Designing a minibinder against ribosome-binding factor A

The binder covers two neighbouring surfaces of ribosome-binding factor A from Eubacteriales: the largely nonpolar face of the C-terminal helix, and a strand edge flanked by polar side chains from an earlier helix. The starting design has 70 residues in three helices. Its structures and binding effects, however plausible, are all computed, and none has been measured.

Target sequence: MANYSRTDRVSEEIKRELSAIIRDLKDPRLPQMVSVVSVRVTKDLKFAKANISVMGDEKTKKDAFAALKSAAGYIKKEVSKRLNLRQTPDFTFVEDDSIEYGAHIEELLKNL

Starting binder: MESEEEREIKRILRRKWRRLRRKAARLGYRNPKIREAIRAFREFYRWFVRNYGRLSDEAYERIKALFAGP

Co-folded model of the target and the binder:
């Protein structure tokens, strides 16, 4: 079975454009350290889950995800336009702290 | 199919794993900090493998930077 489907290709393109779009948002609730970790898109292209890393305290994270939720319509429109898609998924933004968890590993190793 | 970025990160993680195992041999596998570090490392490695081919370029760069230190 092929390792790359049409959905995987669209997901890869969306990852790149989503990062650029988020970087260009002017919402003051978005901190400098907001990163796209991964994107998964349903096969019918109706929904996308974007796993997002936000560096900051709980208030900073809460505000950043509120900003992303508020911008979801704009983000969908920009993705559609930049990638010339006939159908663009609705975005849900979810925290993914797995890379931060990796930093915890380095802390543990340092203290041994 | 595994990318070059994925292979590079695997090499880095294997190097860190070997260092952890050497510390475990010296300090003892019953040491609570050793046990926590082993568990945390295995959880992270599982997450990384589970996400082969799906991580963003930013995620790859952050993981490399995270573990490239001394």
């Amino acid at each position: 079975m092929a390792n790359y489907s049409r959905t995987d290709r669209v997901s890869e393109e969306i990852k790149r454009e989503l990062s650029a779009i988020i970087r260009d948002l002017k919402d003051p609730r978005l901190p400098q350290m907001v990163s796209v970790v991964s994107v998964r898109v349903t096969k019918d292209l109706k929904f996308a889950k974007a796993n997002i890393s936000v560096m900051g305290d709980e208030k900073t994270k809460k505000d950043a995800f509120a900003a992303l939720k508020s911008a979801a319509g704009y983000i969908k429109k920009e993705v559609s336009k930049r990638l010339n898609l006939r159908q663009t998924p609705d975005f849900t933004f979810v925290e993914d702290d797995s890379i931060e968890y990796g930093a915890h590993i380095e802390e543990l190793l340092k203290n041994l | 199919m595994e990318s070059e970025e994925e292979r590079e990160i695997k090499r880095i993680l294997r190097r860190k794993w070997r260092r952890l195992r050497r510390k475990a041999a010296r300090l003892g596998y019953r040491n609570p900090k050793i046990r926590e570090a082993i568990r945390a490392f295995r959880e992270f490695y599982r997450w990384f493998v589970r996400n082969y081919g799906r991580l963003s370029d930013e995620a790859y760069e952050r993981i490399k930077a995270l573990f490239a230190g001394p």

Each step alters the incumbent, the best design so far, and is compared with it. Substituted residues always belong to the binder.

1. Arg62Phe replaces a helix 3 arginine that hydrogen-bonds to target Ser53 and packs against Ile99. This binder is predicted to bind far more weakly than the incumbent. No reliable pose emerges, perhaps because a rigid ring cannot supply the arginine's polar bond.

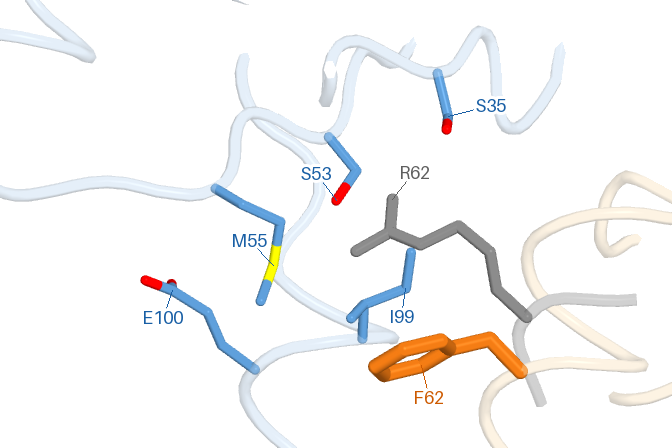
Arg62Phe near target Ser53 and Ile99, with the old side chain gray, the new one orange and target residues blue. Dashes in these pictures mark polar contacts in a single prediction; only those that persist from model to model count as bonds in the text.

2. The binder is changed by Glu36Met in helix 2, where glutamate bonds to target His104 and rests on Leu108. No net effect on binding is predicted. Methionine only grazes Leu108, and binder Ala37 loses that contact, so the His104 bond looks dispensable.

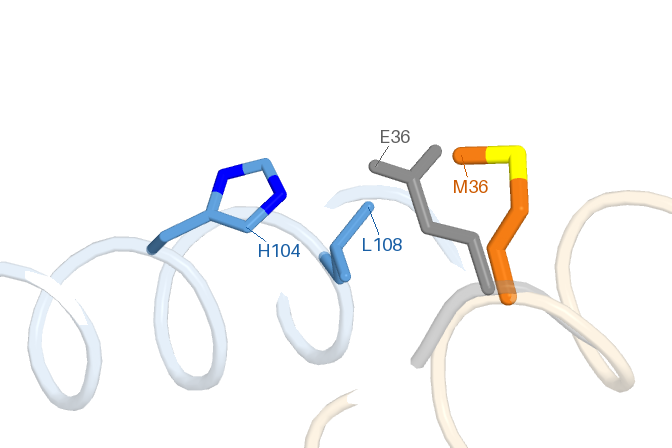
Glu36Met with target His104 and Leu108.

3. Arg39Leu, at a helix 2 position that just brushes target Tyr101, is likely on par with the incumbent. Leucine finds no lasting partner and binder Glu43 loses its bond to Tyr101, suggesting that neither interaction contributes much.

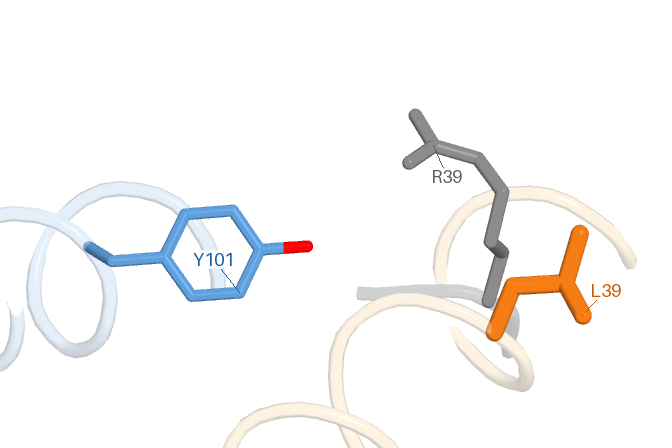
Arg39Leu beside target Tyr101.

4. Glu58Asp shortens a helix 3 acid that hydrogen-bonds to target Ser19 and the Val36 backbone. This binder is expected to bind about as strongly as the incumbent. Aspartate loses both bonds and lightly touches target Arg23; the retained negative charge may be enough.

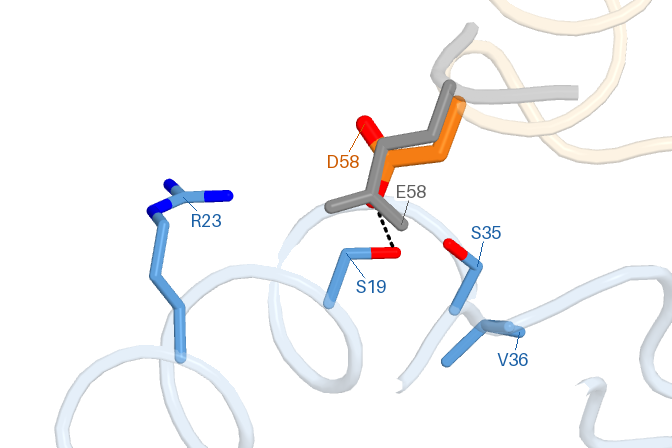
Glu58Asp with target Ser19, Arg23 and Val36.

5. Phe41Met changes a helix 2 ring in slight contact with target Ile105. Predicted binding is essentially unchanged. Methionine packs on Ile105, as binder Phe67 now does, and binder Lys23 gains a bond to the target's Leu112 backbone. The long nonpolar chain seems an adequate replacement.

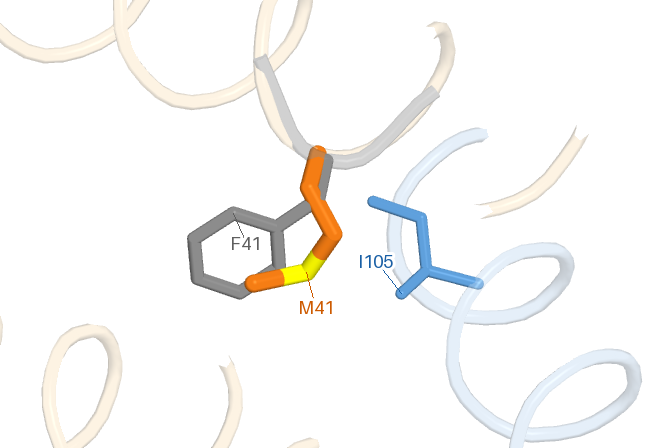
Phe41Met beside target Ile105.

6. Lys23Arg and Arg54Glu come together. In helix 1, Lys23 bonds to the target's Leu109 backbone and packs on Leu112; in a loop, Arg54 bonds through its backbone to target Lys15 and lies near the like-charged Arg40. The pair is likely a match for the incumbent. Glu54 forms a salt bridge with Arg40, while the new arginine only skims the two leucines, so a gain and a loss may cancel.

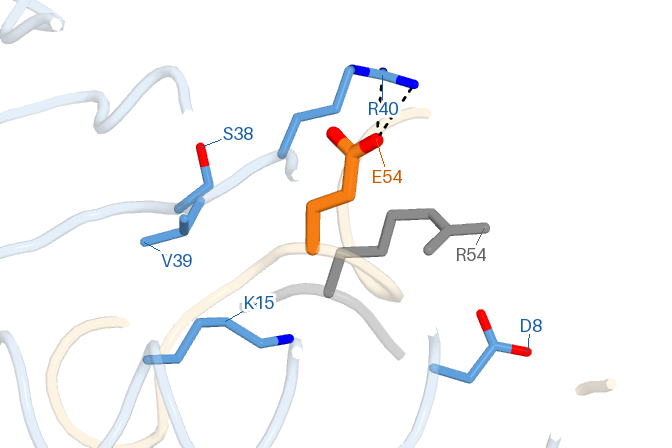
Arg54Glu with target Lys15, Val39 and Arg40.

7. Lys33Arg alters a helix 2 residue that scarcely reaches target Leu112. The modelled binding is about as strong as the incumbent's. Arginine rests on target Asn111, a contact probably too peripheral to matter.

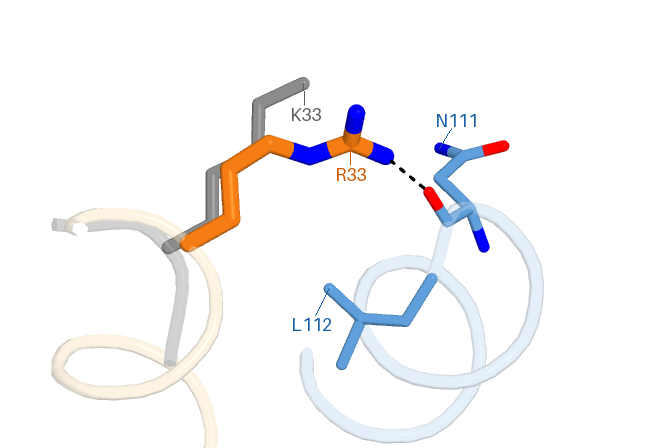
Lys33Arg near target Asn111 and Leu112.

8. The binder is changed by Leu27Ile and Tyr52Met. Leu27, in helix 1, packs on target Leu112, while loop residue Tyr52 has no lasting target contact. The prediction is enhanced binding, and this design becomes the incumbent. Neither new residue holds a contact with the target, so the contacts leave the gain unexplained, and neither substitution can be credited alone.

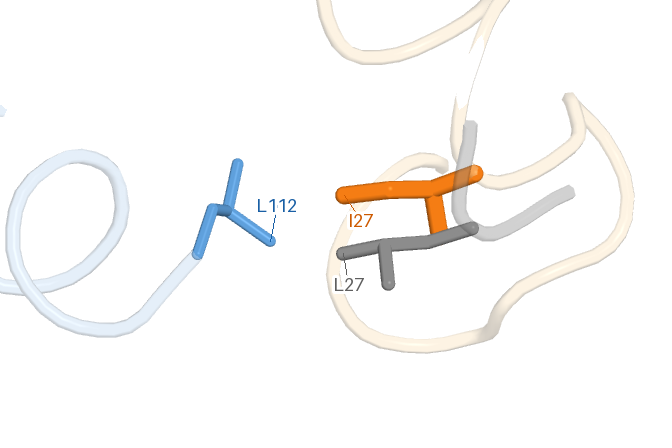
Leu27Ile beside target Leu112.

9. Glu36Asp shortens a side chain that now simply packs on target Leu108. It is likely level with the incumbent. Aspartate hardly reaches Leu108, again suggesting a tolerant position, and a new salt bridge from binder Asp57 to target Arg16 brings no evident benefit.

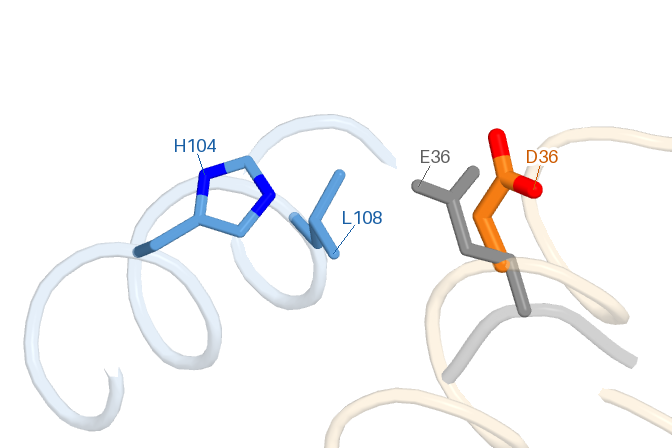
Glu36Asp with target His104 and Leu108.

10. Glu58Lys reverses a charge that, in this incumbent, pairs with target Arg23 while bonding to Ser19 and the Val36 backbone. This binder is predicted to bind more weakly. Lysine loses all three interactions and lies against target Ser35. Since aspartate was tolerated without the hydrogen bonds, positive charge near Arg23 is the likelier problem.

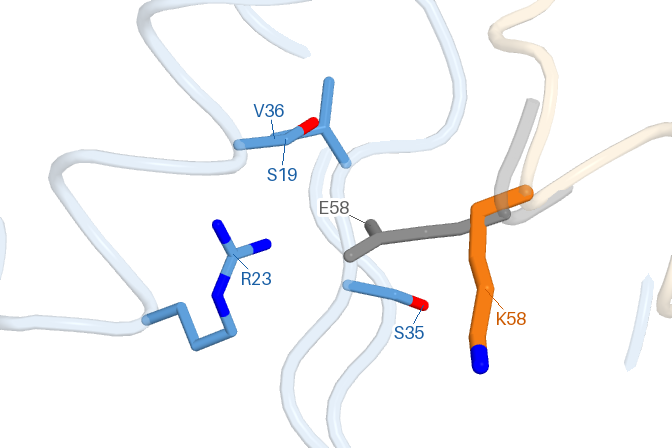
Glu58Lys with target Ser19, Arg23, Ser35 and Val36.

11. Glu43Asn replaces a helix 2 acid that hydrogen-bonds to target Tyr101. No net change in binding is computed. Asparagine packs against the tyrosine instead, further evidence that this bond is optional.

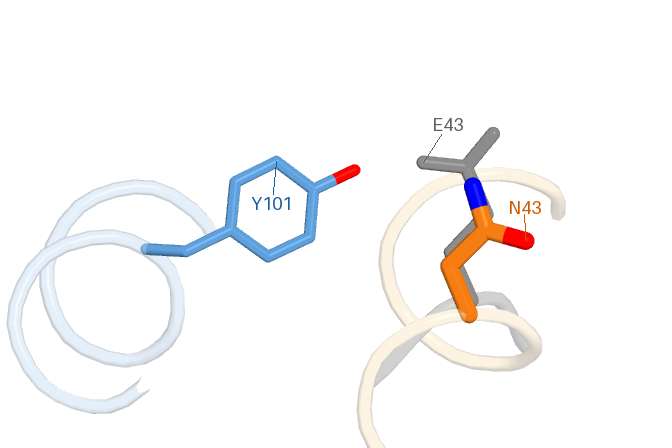
Glu43Asn beside target Tyr101.

12. Ala37Leu enlarges a helix 2 residue that packs on target Leu108. This is likely a better binder than the incumbent, and it takes over. Leucine reaches target Ile105, Leu108, Leu109 and Leu112, although binder Glu36 loses Leu108. The larger side chain probably buries nonpolar surface that alanine leaves uncovered.

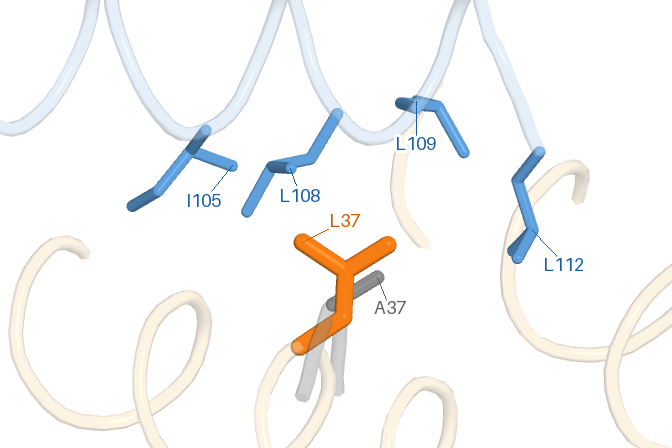
Ala37Leu with target Ile105, Leu108, Leu109 and Leu112.

13. Leu66Asn puts an amide in helix 3, where leucine lies on target Gly102 and Ala103. This binder is predicted to bind more strongly and becomes the incumbent. Asparagine keeps the Ala103 contact and hydrogen-bonds to the target's Ile99 backbone, while binder Arg62 gains a salt bridge to target Glu100. These polar links plausibly outweigh the lost packing.

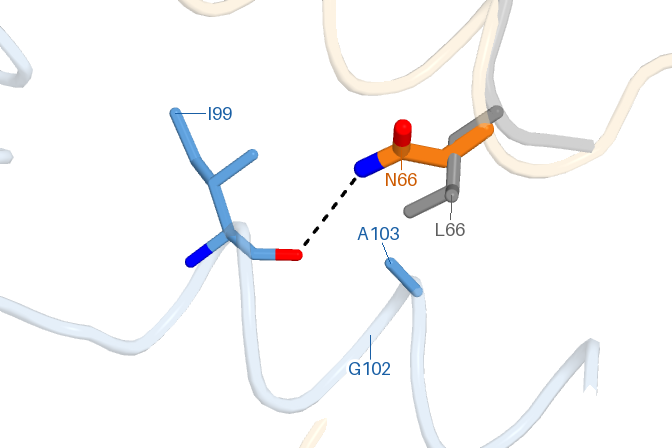
Leu66Asn with target Ile99, Gly102 and Ala103.

14. The binder is changed by Phe41Leu, whose original ring now packs on target Ile105. The predicted result is impaired binding. Leucine makes only glancing contact with Ile105. As methionine was tolerated earlier, reach may matter more here than aromaticity.

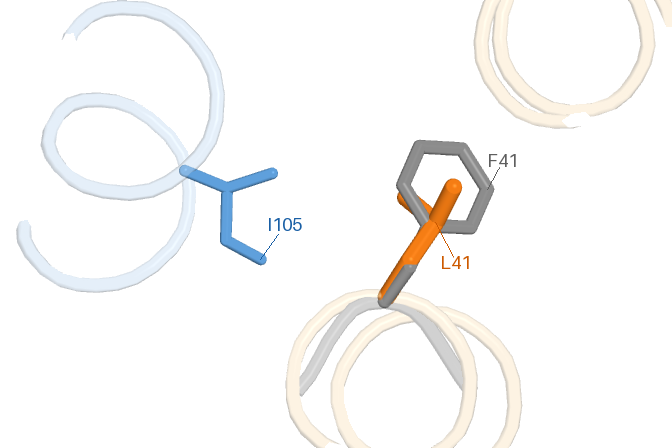
Phe41Leu beside target Ile105.

15. Ile34Val trims a helix 2 residue that sits on target Leu112. It is likely on par with the incumbent. Valine keeps the contact, so the extra carbon appears unnecessary.

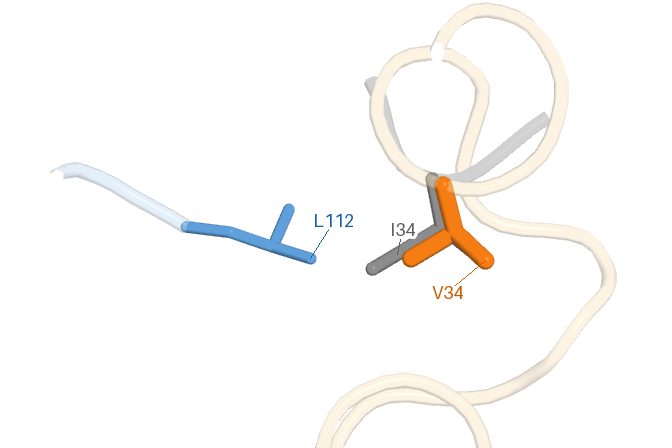
Ile34Val beside target Leu112.

16. Ile12Leu, at a helix 1 position with no lasting target contact, is combined with Phe41Leu, which removes the ring on target Ile105. This binder is expected to bind far more weakly than the incumbent. Its placement on the target is uncertain. Phe41Leu is unfavourable alone, and Ile12Leu may add to the loss by disturbing the binder's own packing.

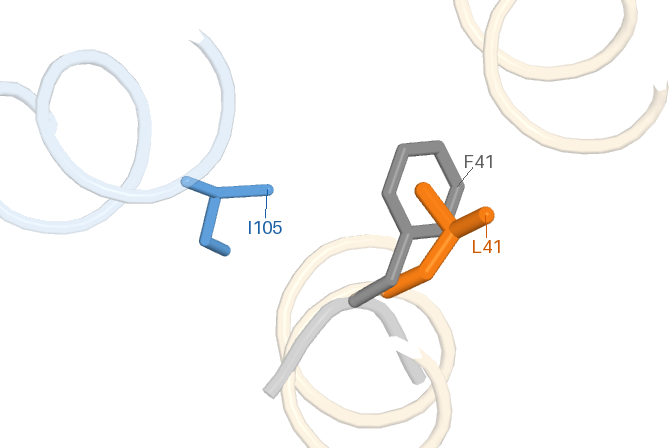
Phe41Leu near target Ile105, with the variant overlaid on the earlier design's pose.

17. Phe41Leu, again at the contact with target Ile105, is paired with Gly69Ser, in a loop with no stable target contact. A large impairment of binding is predicted. No dependable pose is found. Leu41 probably contributes, but the contacts do not explain why the pair fares so poorly.

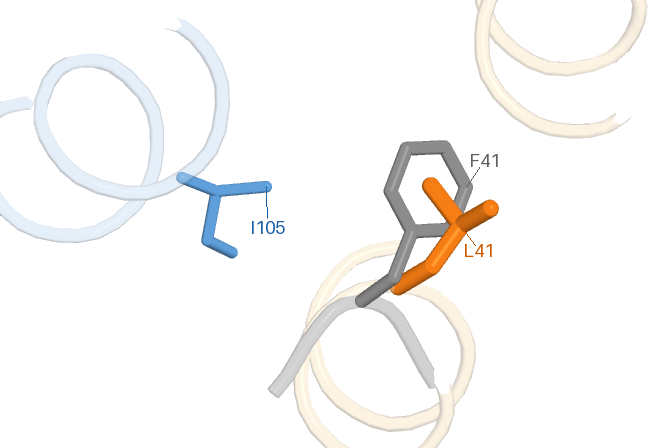
Phe41Leu and target Ile105, with this variant superimposed on the earlier design's pose.

18. Arg54Glu and Leu55Tyr alter adjacent loop residues. Arg54 pairs backbone to backbone with target Val39 and lies against Arg40; Leu55 bonds through its backbone to target Lys15 and packs on Val37. This is likely a far poorer binder than the incumbent. Those contacts persist, but Glu54 forms no salt bridge this time. Binder Glu58 trades target Ser19 for Ser35, and binder Arg62 loses target Glu100. The bulkier tyrosine may shift helix 3, though neither substitution is tested alone.

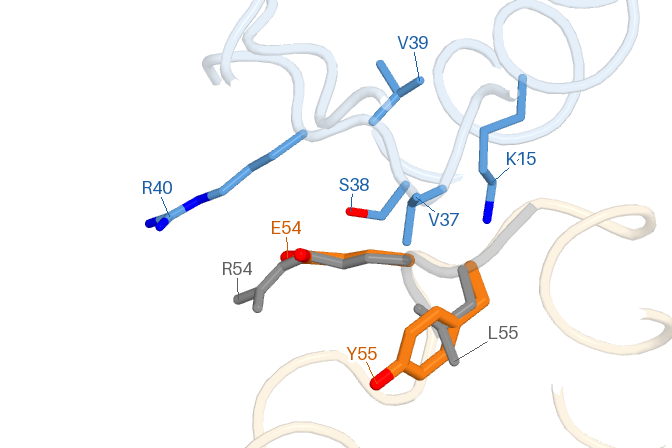
Arg54Glu and Leu55Tyr with target Lys15, Val37, Val39 and Arg40.

19. Phe44Thr replaces a helix 2 ring that packs on target Tyr101, Gly102 and Ile105. This binder is predicted to bind far more weakly than the incumbent. It has no convincing pose, probably because small, polar threonine cannot fill the space that glycine leaves on the target helix.

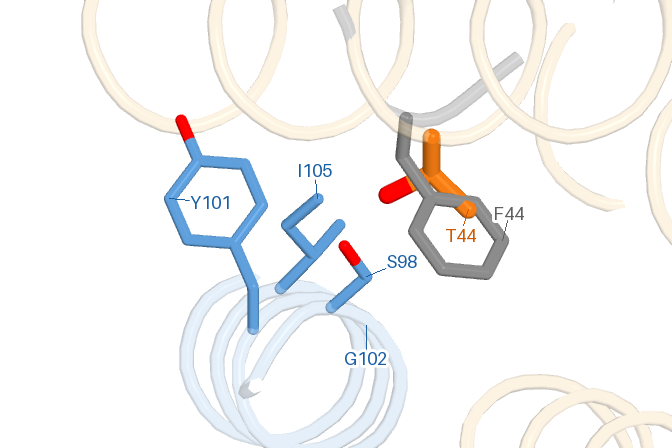
Phe44Thr near target Tyr101, Gly102 and Ile105, with the variant overlaid on the earlier design's pose.

The best design is the incumbent from step 13, carrying Leu27Ile, Tyr52Met, Ala37Leu and Leu66Asn. It is predicted to bind far better than the start, with a confidently modelled interface.

Final binder: MESEEEREIKRILRRKWRRLRRKAARIGYRNPKIRELIRAFREFYRWFVRNMGRLSDEAYERIKANFAGP

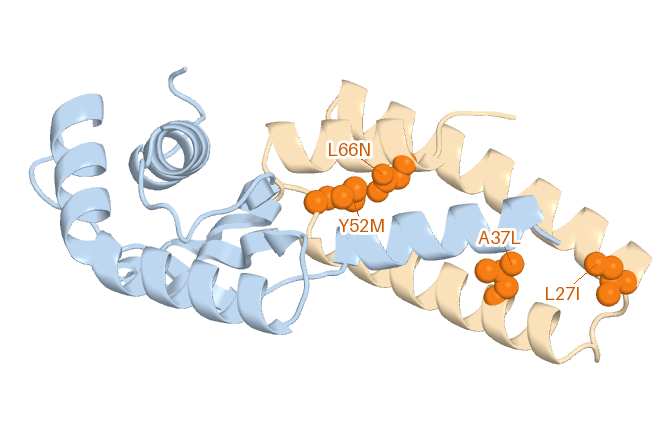
The whole final complex, with the target pale blue, the binder pale orange and side chains that differ from the start as orange spheres.

The predictions favour thorough nonpolar coverage of the target's C-terminal helix. On the binder, this means leucine rather than alanine at 37, a large ring at 44, and phenylalanine or methionine at 41. Binder Leu20, Trp47 and Phe67 also pack against this helix, though they are never varied.

Towards the strand, the predictions favour polar partners: asparagine at binder position 66 for the target's Ile99 backbone, arginine at 62 for target Ser35, Ser53 and Glu100, and an acid at 58 near target Arg23. Binder residues 54 to 56 hold the strand edge through backbone hydrogen bonds, while positions 33, 34, 36, 39 and 43 tolerate the substitutions tried. The modelled outcomes argue against leucine at 41, threonine at 44, lysine at 58, phenylalanine at 62, and the combination of Glu54 with Tyr55.